# Designing a minibinder for an actinomycete FMN-binding protein

The target is a pyridoxamine 5'-phosphate oxidase-related FMN-binding protein from Actinomycetes, possibly a single domain of it: MTLDPSRLDSELLTFLTERHLATLSTVRRDGSLHVVAVGFTFDPQTGLARVITSDGSVKVRNAERAGAGGGPPRAAVGQVDGRRWASLEGPVRVSRDPDEIREAEHRYAARYRTPRVNPRRVALVIAVERVLGSG

The starting design is a 64-residue minibinder: MSKLERMKKGLQEMADKAKNPKHKKAMLQVLEMFSDDTEDTPEEDLIKLFRQKFKQLMEFIKNN

Here is the predicted structure of the unmutated complex.
């Protein structure tokens, strides 16, 4: 499911490109939410949001657990700066594919900073189905 | 100890001493936001976010 980039507000897209941290919400085994600070990138052409992190973290374990009814687990990224806010929501998967990790790292470096060397790095990939907010 | 770890330790000490359960819960929620593998995130950005959340927390405590 791919977002139509021409339907996204340009001020919101600018907000999502600027250097801001966000929160990532994932679902724990007991159904409660795990909400933690992350960096992320969003590509409006593919509709993918990406988070780089270490394998074995709580967010990774939550993103690998099957969702309700056995479907893919879901995640949300929230970004707030004063009156500007965004929410990006959709199914999430964990990628250990070196090409996908490298792409996530390059996009992260463009938004934030070249990431440290991390042999345990994986990429969380969210197929964004809903973008809400005001840039 | 890094600056972020000192800030987290200070908030943990506040939470340990908190007598109001709403205040304690809010303090622990802020700490949880920074508890899961932040090593790929630049410390300067994490410090900025922590200060923002701490300011919001102090306003909550003042008003509740």

The site combines strands carrying target H34, V36, A37 and T53 with an exposed L21 and several basic residues, including R19, K59, R113 and R116. The binder meets it with the end of helix 2, the start of helix 3 and the acidic loop between them.

All structures and binding outcomes here come from computation, not experiment. Each round makes a substitution in the parent, meaning the best design so far.

## 1. D37P

What does D37P do to the binder's recognition of the target?

Predicted recognition suffers. In the parent, this loop aspartate hydrogen-bonds to target T53 and S54, while its backbone bonds to target K59. The proline variant cannot be placed reliably on the target. Proline has neither a carboxylate nor a backbone NH, and it restricts the loop's shape, so any of these changes could be responsible.

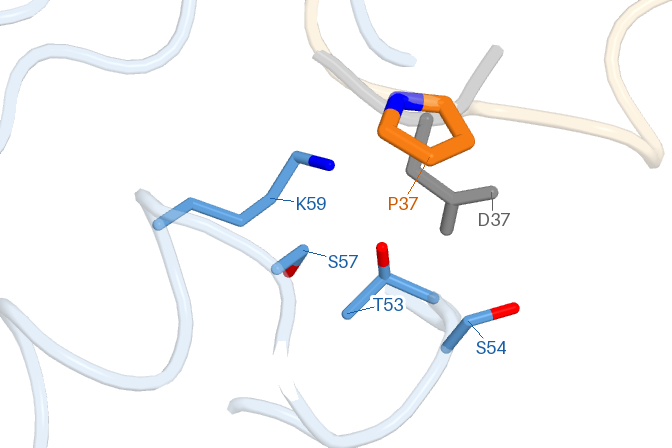
D37P beside target T53, S54, S57 and K59, with the old side chain gray, the new one orange and target residues blue. The close-ups each come from a single predicted structure, whose polar contacts are dashed; the text follows the consensus of the predictions, so the two can differ.

## 2. E13K

Is the E13K variant worse at binding the target than the parent?

No, it is predicted to be equivalent. Binder position 13 lies in helix 1, where neither glutamate nor lysine makes lasting contact with the target. A charge reversal away from the interface appears to matter little, and the parent keeps E13.

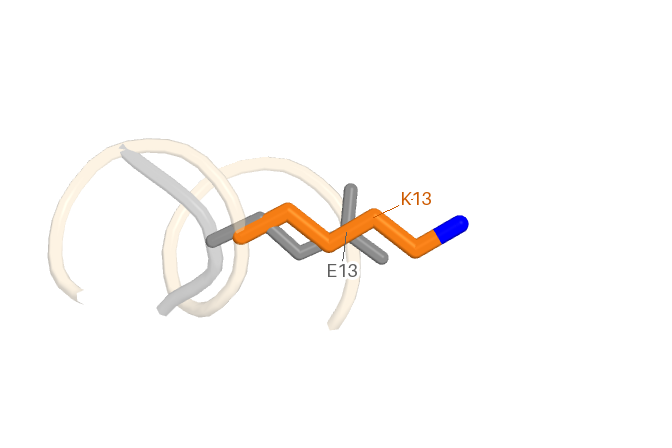
E13K, with no target residue near enough to draw.

## 3. M33K

Which direction does the affinity move with M33K?

Sharply downward, in the prediction. Binder M33, in helix 2, forms a backbone-to-backbone hydrogen bond with target A37. With lysine there, no dependable binding pose emerges. Lysine could in principle make the same backbone bond, so the likelier problem is a charge placed beside the nonpolar target residues V35, V36 and A37.

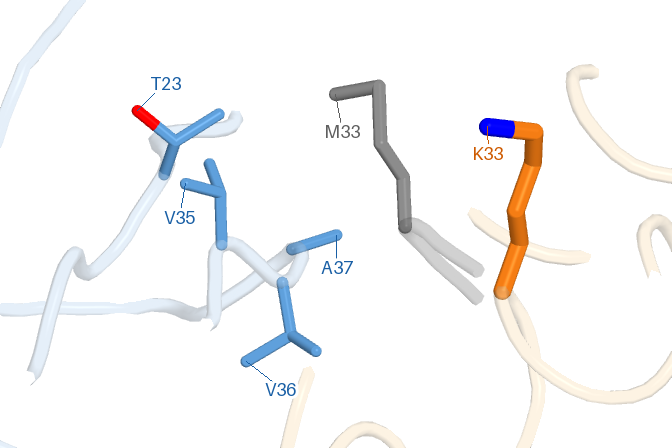
M33K beside target T23, V35, V36 and A37.

## 4. M33I

How does M33I affect recognition of the target?

Predicted recognition improves. Isoleucine keeps the backbone bond to target A37 and adds side-chain contact with V35, V36 and A37. Its compact, branched shape seems to fit this nonpolar strand better than flexible methionine does.

The loop adjusts too. Binder D40 gains hydrogen bonds to target R113 and R116, while binder D36 loses contact with target H34 and V58. M33I is carried forward.

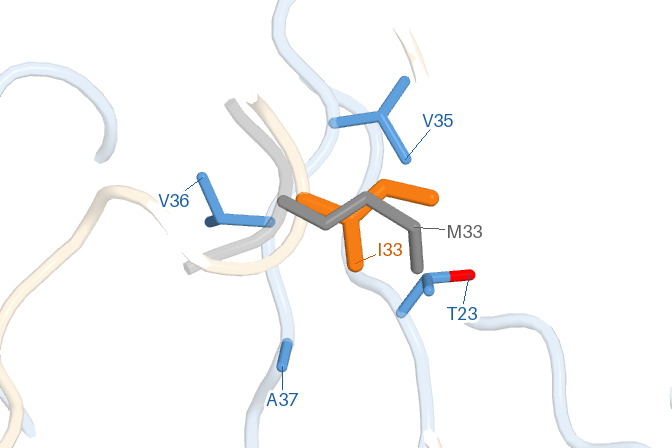
M33I beside target T23, V35, V36 and A37.

## 5. D45P

Does the D45P variant bind less well than the parent, which now carries M33I?

Yes, it is predicted to be far worse. Binder D45, early in helix 3, forms a salt bridge with target R19 and rests against target L21. The model finds no trustworthy complex for the variant. Proline removes the charge and may also disturb the helix, and this round cannot separate the two effects.

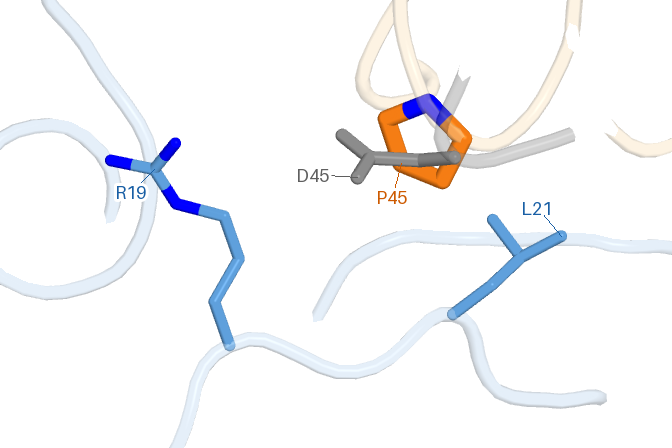
D45P beside target R19 and L21.

## 6. D40Y

Which way does D40Y shift the affinity?

Steeply downward, by the computation. Binder D40, in the loop, forms a salt bridge with target R121, bonds to the backbone of R116 and touches Y108 and P115. Its own backbone bonds to target Y108 and R113. With tyrosine, the binder's placement becomes uncertain. A large neutral ring is probably a poor replacement for a small acid among arginines.

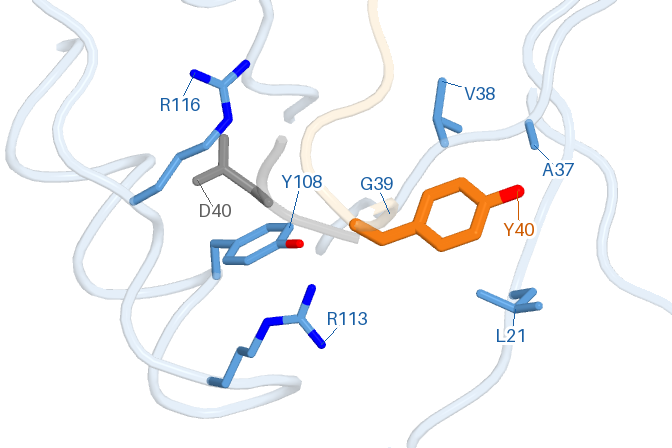
D40Y among target residues including L21, Y108, R113 and R116.

## 7. D45R

What effect does D45R have on recognition?

Predicted recognition suffers badly, and the variant has no reliable pose. Arginine puts a positive charge where binder D45 pairs with target R19, plausibly turning attraction into repulsion. Arginine suits helices well, so helix disruption is an unlikely explanation for this substitution.

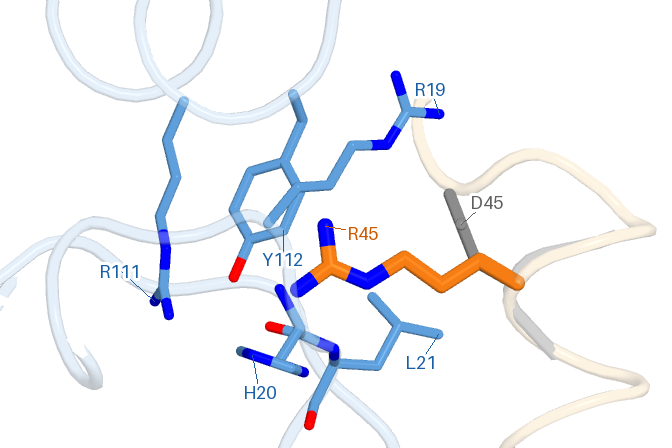
D45R, overlaid on the parent's pose, near target R19, H20, L21, R111 and Y112.

## 8. D45G

Is the D45G variant a weaker binder than the parent?

Yes, it is predicted to be much weaker, again without a dependable pose. Glycine adds neither bulk nor positive charge, though it can loosen a helix. Proline, arginine and glycine all remove the carboxylate, so the simplest inference is that binder position 45 needs its acid facing target R19.

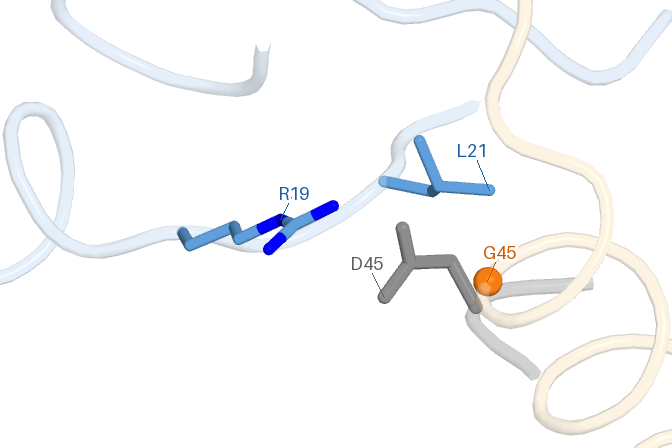
D45G beside target R19 and L21.

## 9. T41W

Where does the affinity go with T41W?

Its predicted value falls a long way. Binder T41 is a small loop residue lying against target L21, and the tryptophan variant settles into no convincing complex. Although a large ring might seem a good partner for leucine, there is probably too little room between L21 and nearby target Y108 and Y112.

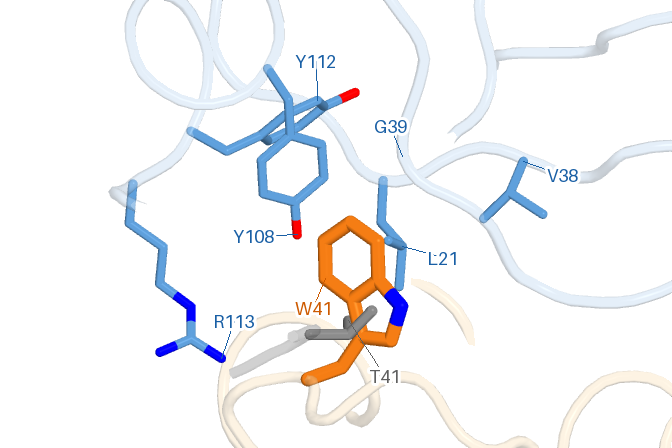
T41W among target L21, V38, G39, Y108, Y112 and R113.

## 10. P42Y

How well does the binder recognise the target after P42Y?

Predicted recognition improves greatly. The loop proline touches only target R113, whereas tyrosine lies against both R113 and R19. Aromatic rings pair well with the flat, charged ends of arginines, although extra reach or a freer backbone could also explain the gain.

Elsewhere, binder K48 gains a salt bridge with target D81, and binder D40 loses its backbone bond to target R113. P42Y joins M33I in the parent.

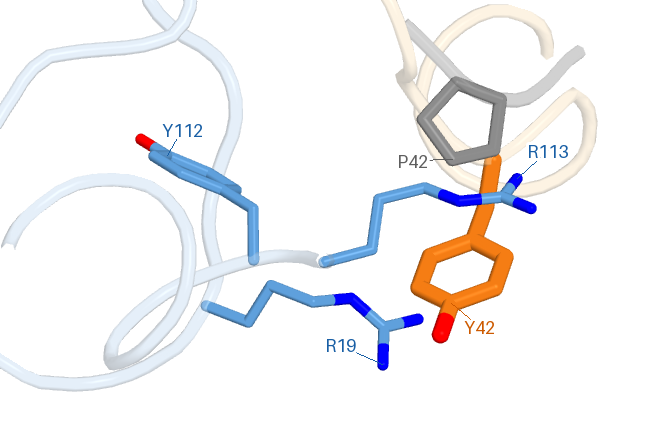
P42Y beside target R19, Y112 and R113.

## 11. D40S

Does D40S leave the binder worse off than this new parent?

Yes, predicted binding is worse. In this parent, binder D40 forms salt bridges with target R116 and R121 and also contacts Y108 and P115. Serine keeps only a hydrogen bond and side-chain contact with R116. Binder E39 picks up contacts with target I52 and T53, but these do not make up the loss. Since both small serine and large tyrosine cost something, position 40 probably needs the negative charge.

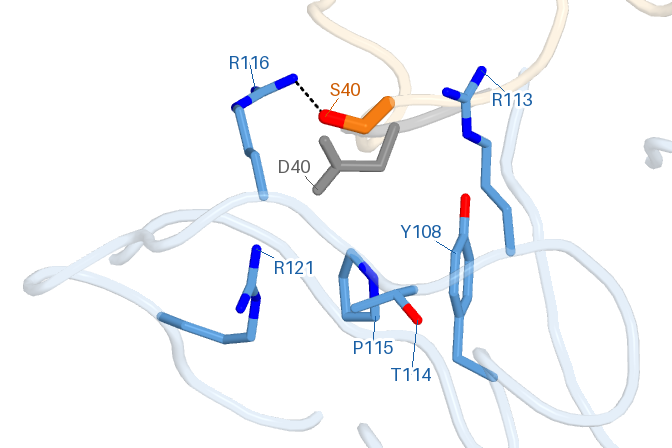
D40S among target residues including Y108, R113, P115, R116 and R121.

## 12. Y42R

In which direction does Y42R take the affinity?

Nowhere much; the prediction stays put. Arginine still lies against target R19, despite their like charges. It gives up the contact with target R113 and hydrogen-bonds to the backbone of Y112, which may compensate. An aromatic ring therefore seems optional here, and what the two residues share is a reach to R19 that proline lacks. The parent keeps Y42.

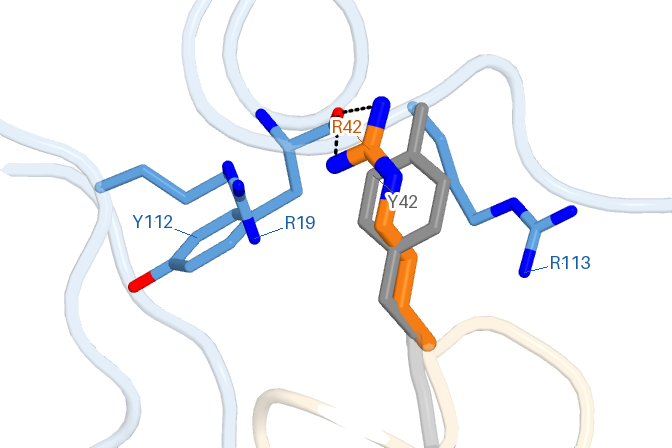
Y42R beside target R19, Y112 and R113.

## 13. M27A

What happens to recognition with M27A?

Predicted recognition looks essentially the same. Binder position 27 is in helix 2, but neither methionine nor alanine holds a contact with the target. Alanine favors helices, and the modelled interface apparently does not depend on the longer side chain. The parent keeps M27.

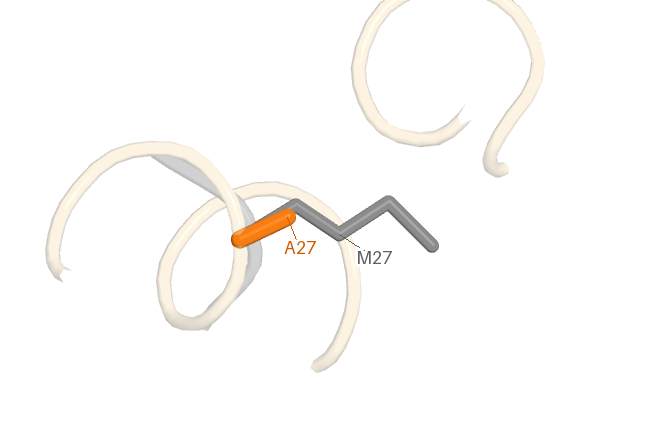
M27A, with no target residue within drawing range.

## 14. F34L

Is the F34L variant poorer at binding than the parent?

Yes, it is predicted to be far poorer. Binder F34, at the end of helix 2, rests on target A37, while leucine makes no persistent target contact. Binder D37 gains a salt bridge with target K59, which does not rescue the design. The penalty is large for so modest a lost contact, so the ring may also support the binder's own shape.

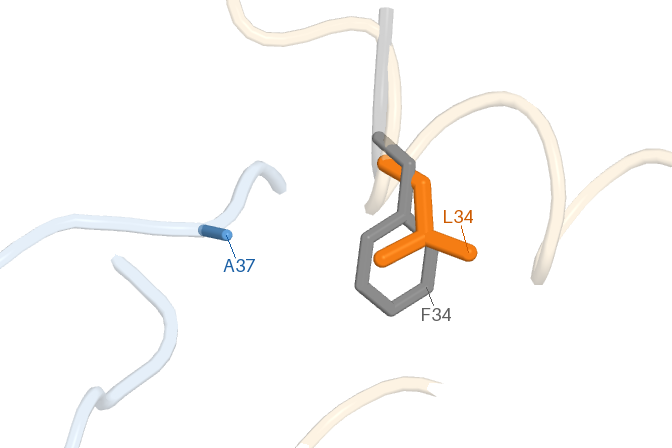
F34L beside target A37.

## 15. E39L

Which way does the affinity move with E39L?

By the prediction, it stays about level. Binder E39, in the loop, has no stable target contact in this parent, and leucine reaches target A37 and V38. However, binder F34 loses target A37, binder D36 loses target V36, and binder D40 loses its salt bridge to target R121. The gains and losses may cancel, and the parent keeps E39.

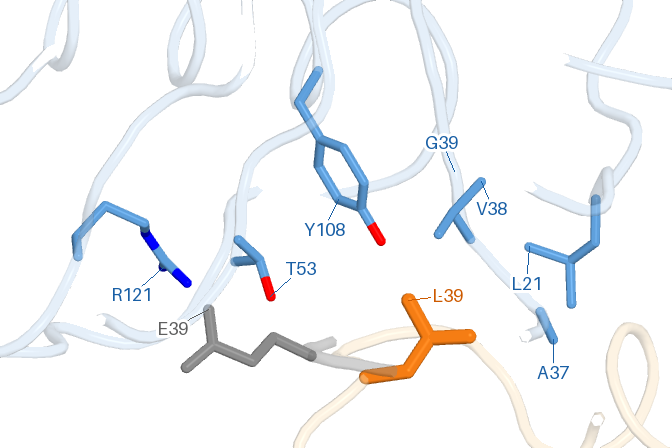
E39L among target residues including L21, A37, V38 and Y108.

## 16. F34E

How does recognition respond to F34E?

Predicted recognition suffers severely, with no credible pose for the variant. Glutamate replaces the ring that touches target A37 with a charge beside a nonpolar strand. Because uncharged leucine also fares badly, charge is unlikely to be the whole story. Both results suggest that binder position 34 needs phenylalanine's size or shape.

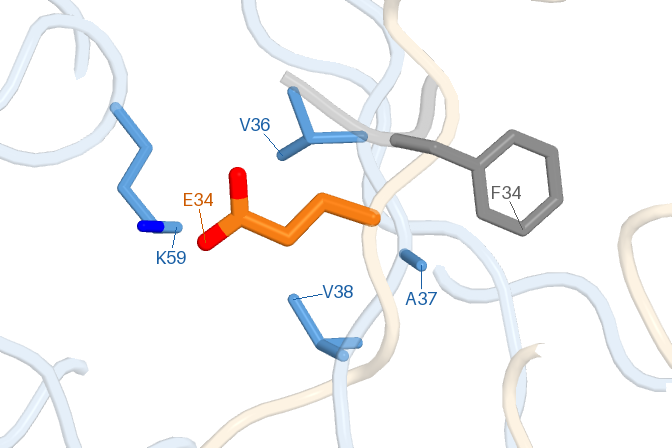
F34E, overlaid on the parent's pose, near target V36, A37, V38 and K59.

## 17. E39P

Is the E39P variant worse at binding than the parent?

No, it is predicted to be better. Where glutamate holds no contact, proline nestles against target L21, A37 and V38. Leucine reaches the latter two without benefit, so the advantage may come from touching L21 or from stiffening the loop in a suitable shape.

Binder E32 gains contact with target H34, and binder D36 with target H34 and S57. Binder I33 loses target V35, and binder D40 loses target P115 and R121. E39P is carried forward.

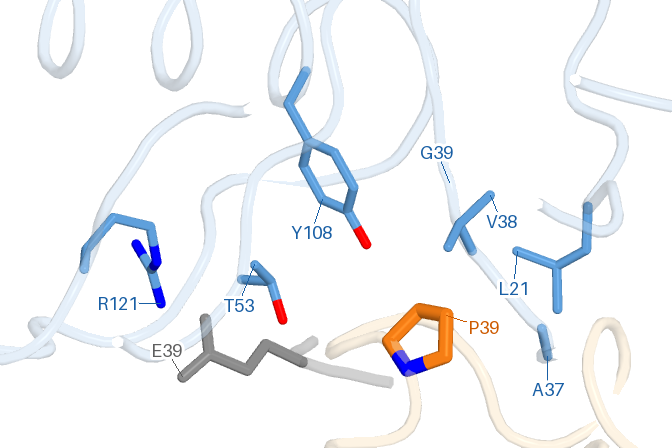
E39P among target residues including L21, A37, V38 and Y108.

## The resulting design

The best design overall is M33I+E39P+P42Y: MSKLERMKKGLQEMADKAKNPKHKKAMLQVLEIFSDDTPDTYEEDLIKLFRQKFKQLMEFIKNN

Its predicted binding is far better than that of the starting design, and its interface is modelled with confidence.

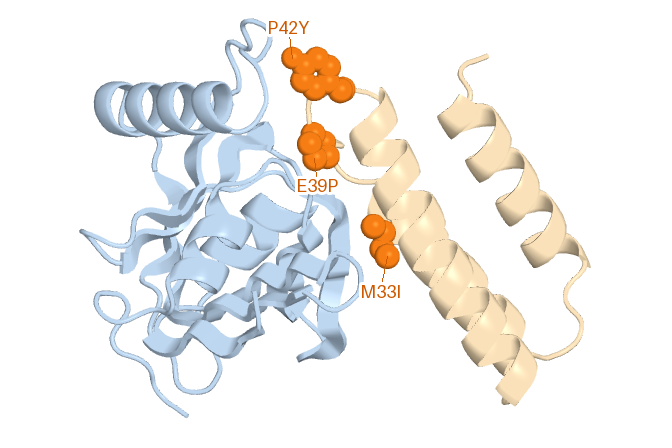
The whole final complex, with the target pale blue, the binder pale orange and the side chains that differ from the start as orange spheres.

## What this target wants from a binder

The predictions favor a close nonpolar fit over target L21 and the V36 to V38 strand. Isoleucine at binder position 33, phenylalanine at 34 and proline at 39 provide it, with binder T41 and L46 also covering L21. At binder position 42, a long side chain that reaches target R19 is favored, with tyrosine and arginine about equal.

Around that patch, the predictions favor aspartates facing polar and basic groups. Binder D37 bonds to target T53 and S54, binder D40 pairs with target R113 and R116 in the final model, and binder D45 pairs with target R19. Binder E32, D36, E44 and K48 add salt bridges to target R28, K59, R19 and D81 respectively, though none is tested by substitution.

The changes to avoid, by these predictions, are removing those acids at binder positions 37, 40 and 45, putting lysine at 33, replacing the ring at 34 with leucine or glutamate, and crowding 41 with tryptophan. Proline depends on its setting, being favored at 39 and disfavored at 37, 42 and 45. The substitutions tried away from the interface, at binder positions 13 and 27, make little predicted difference.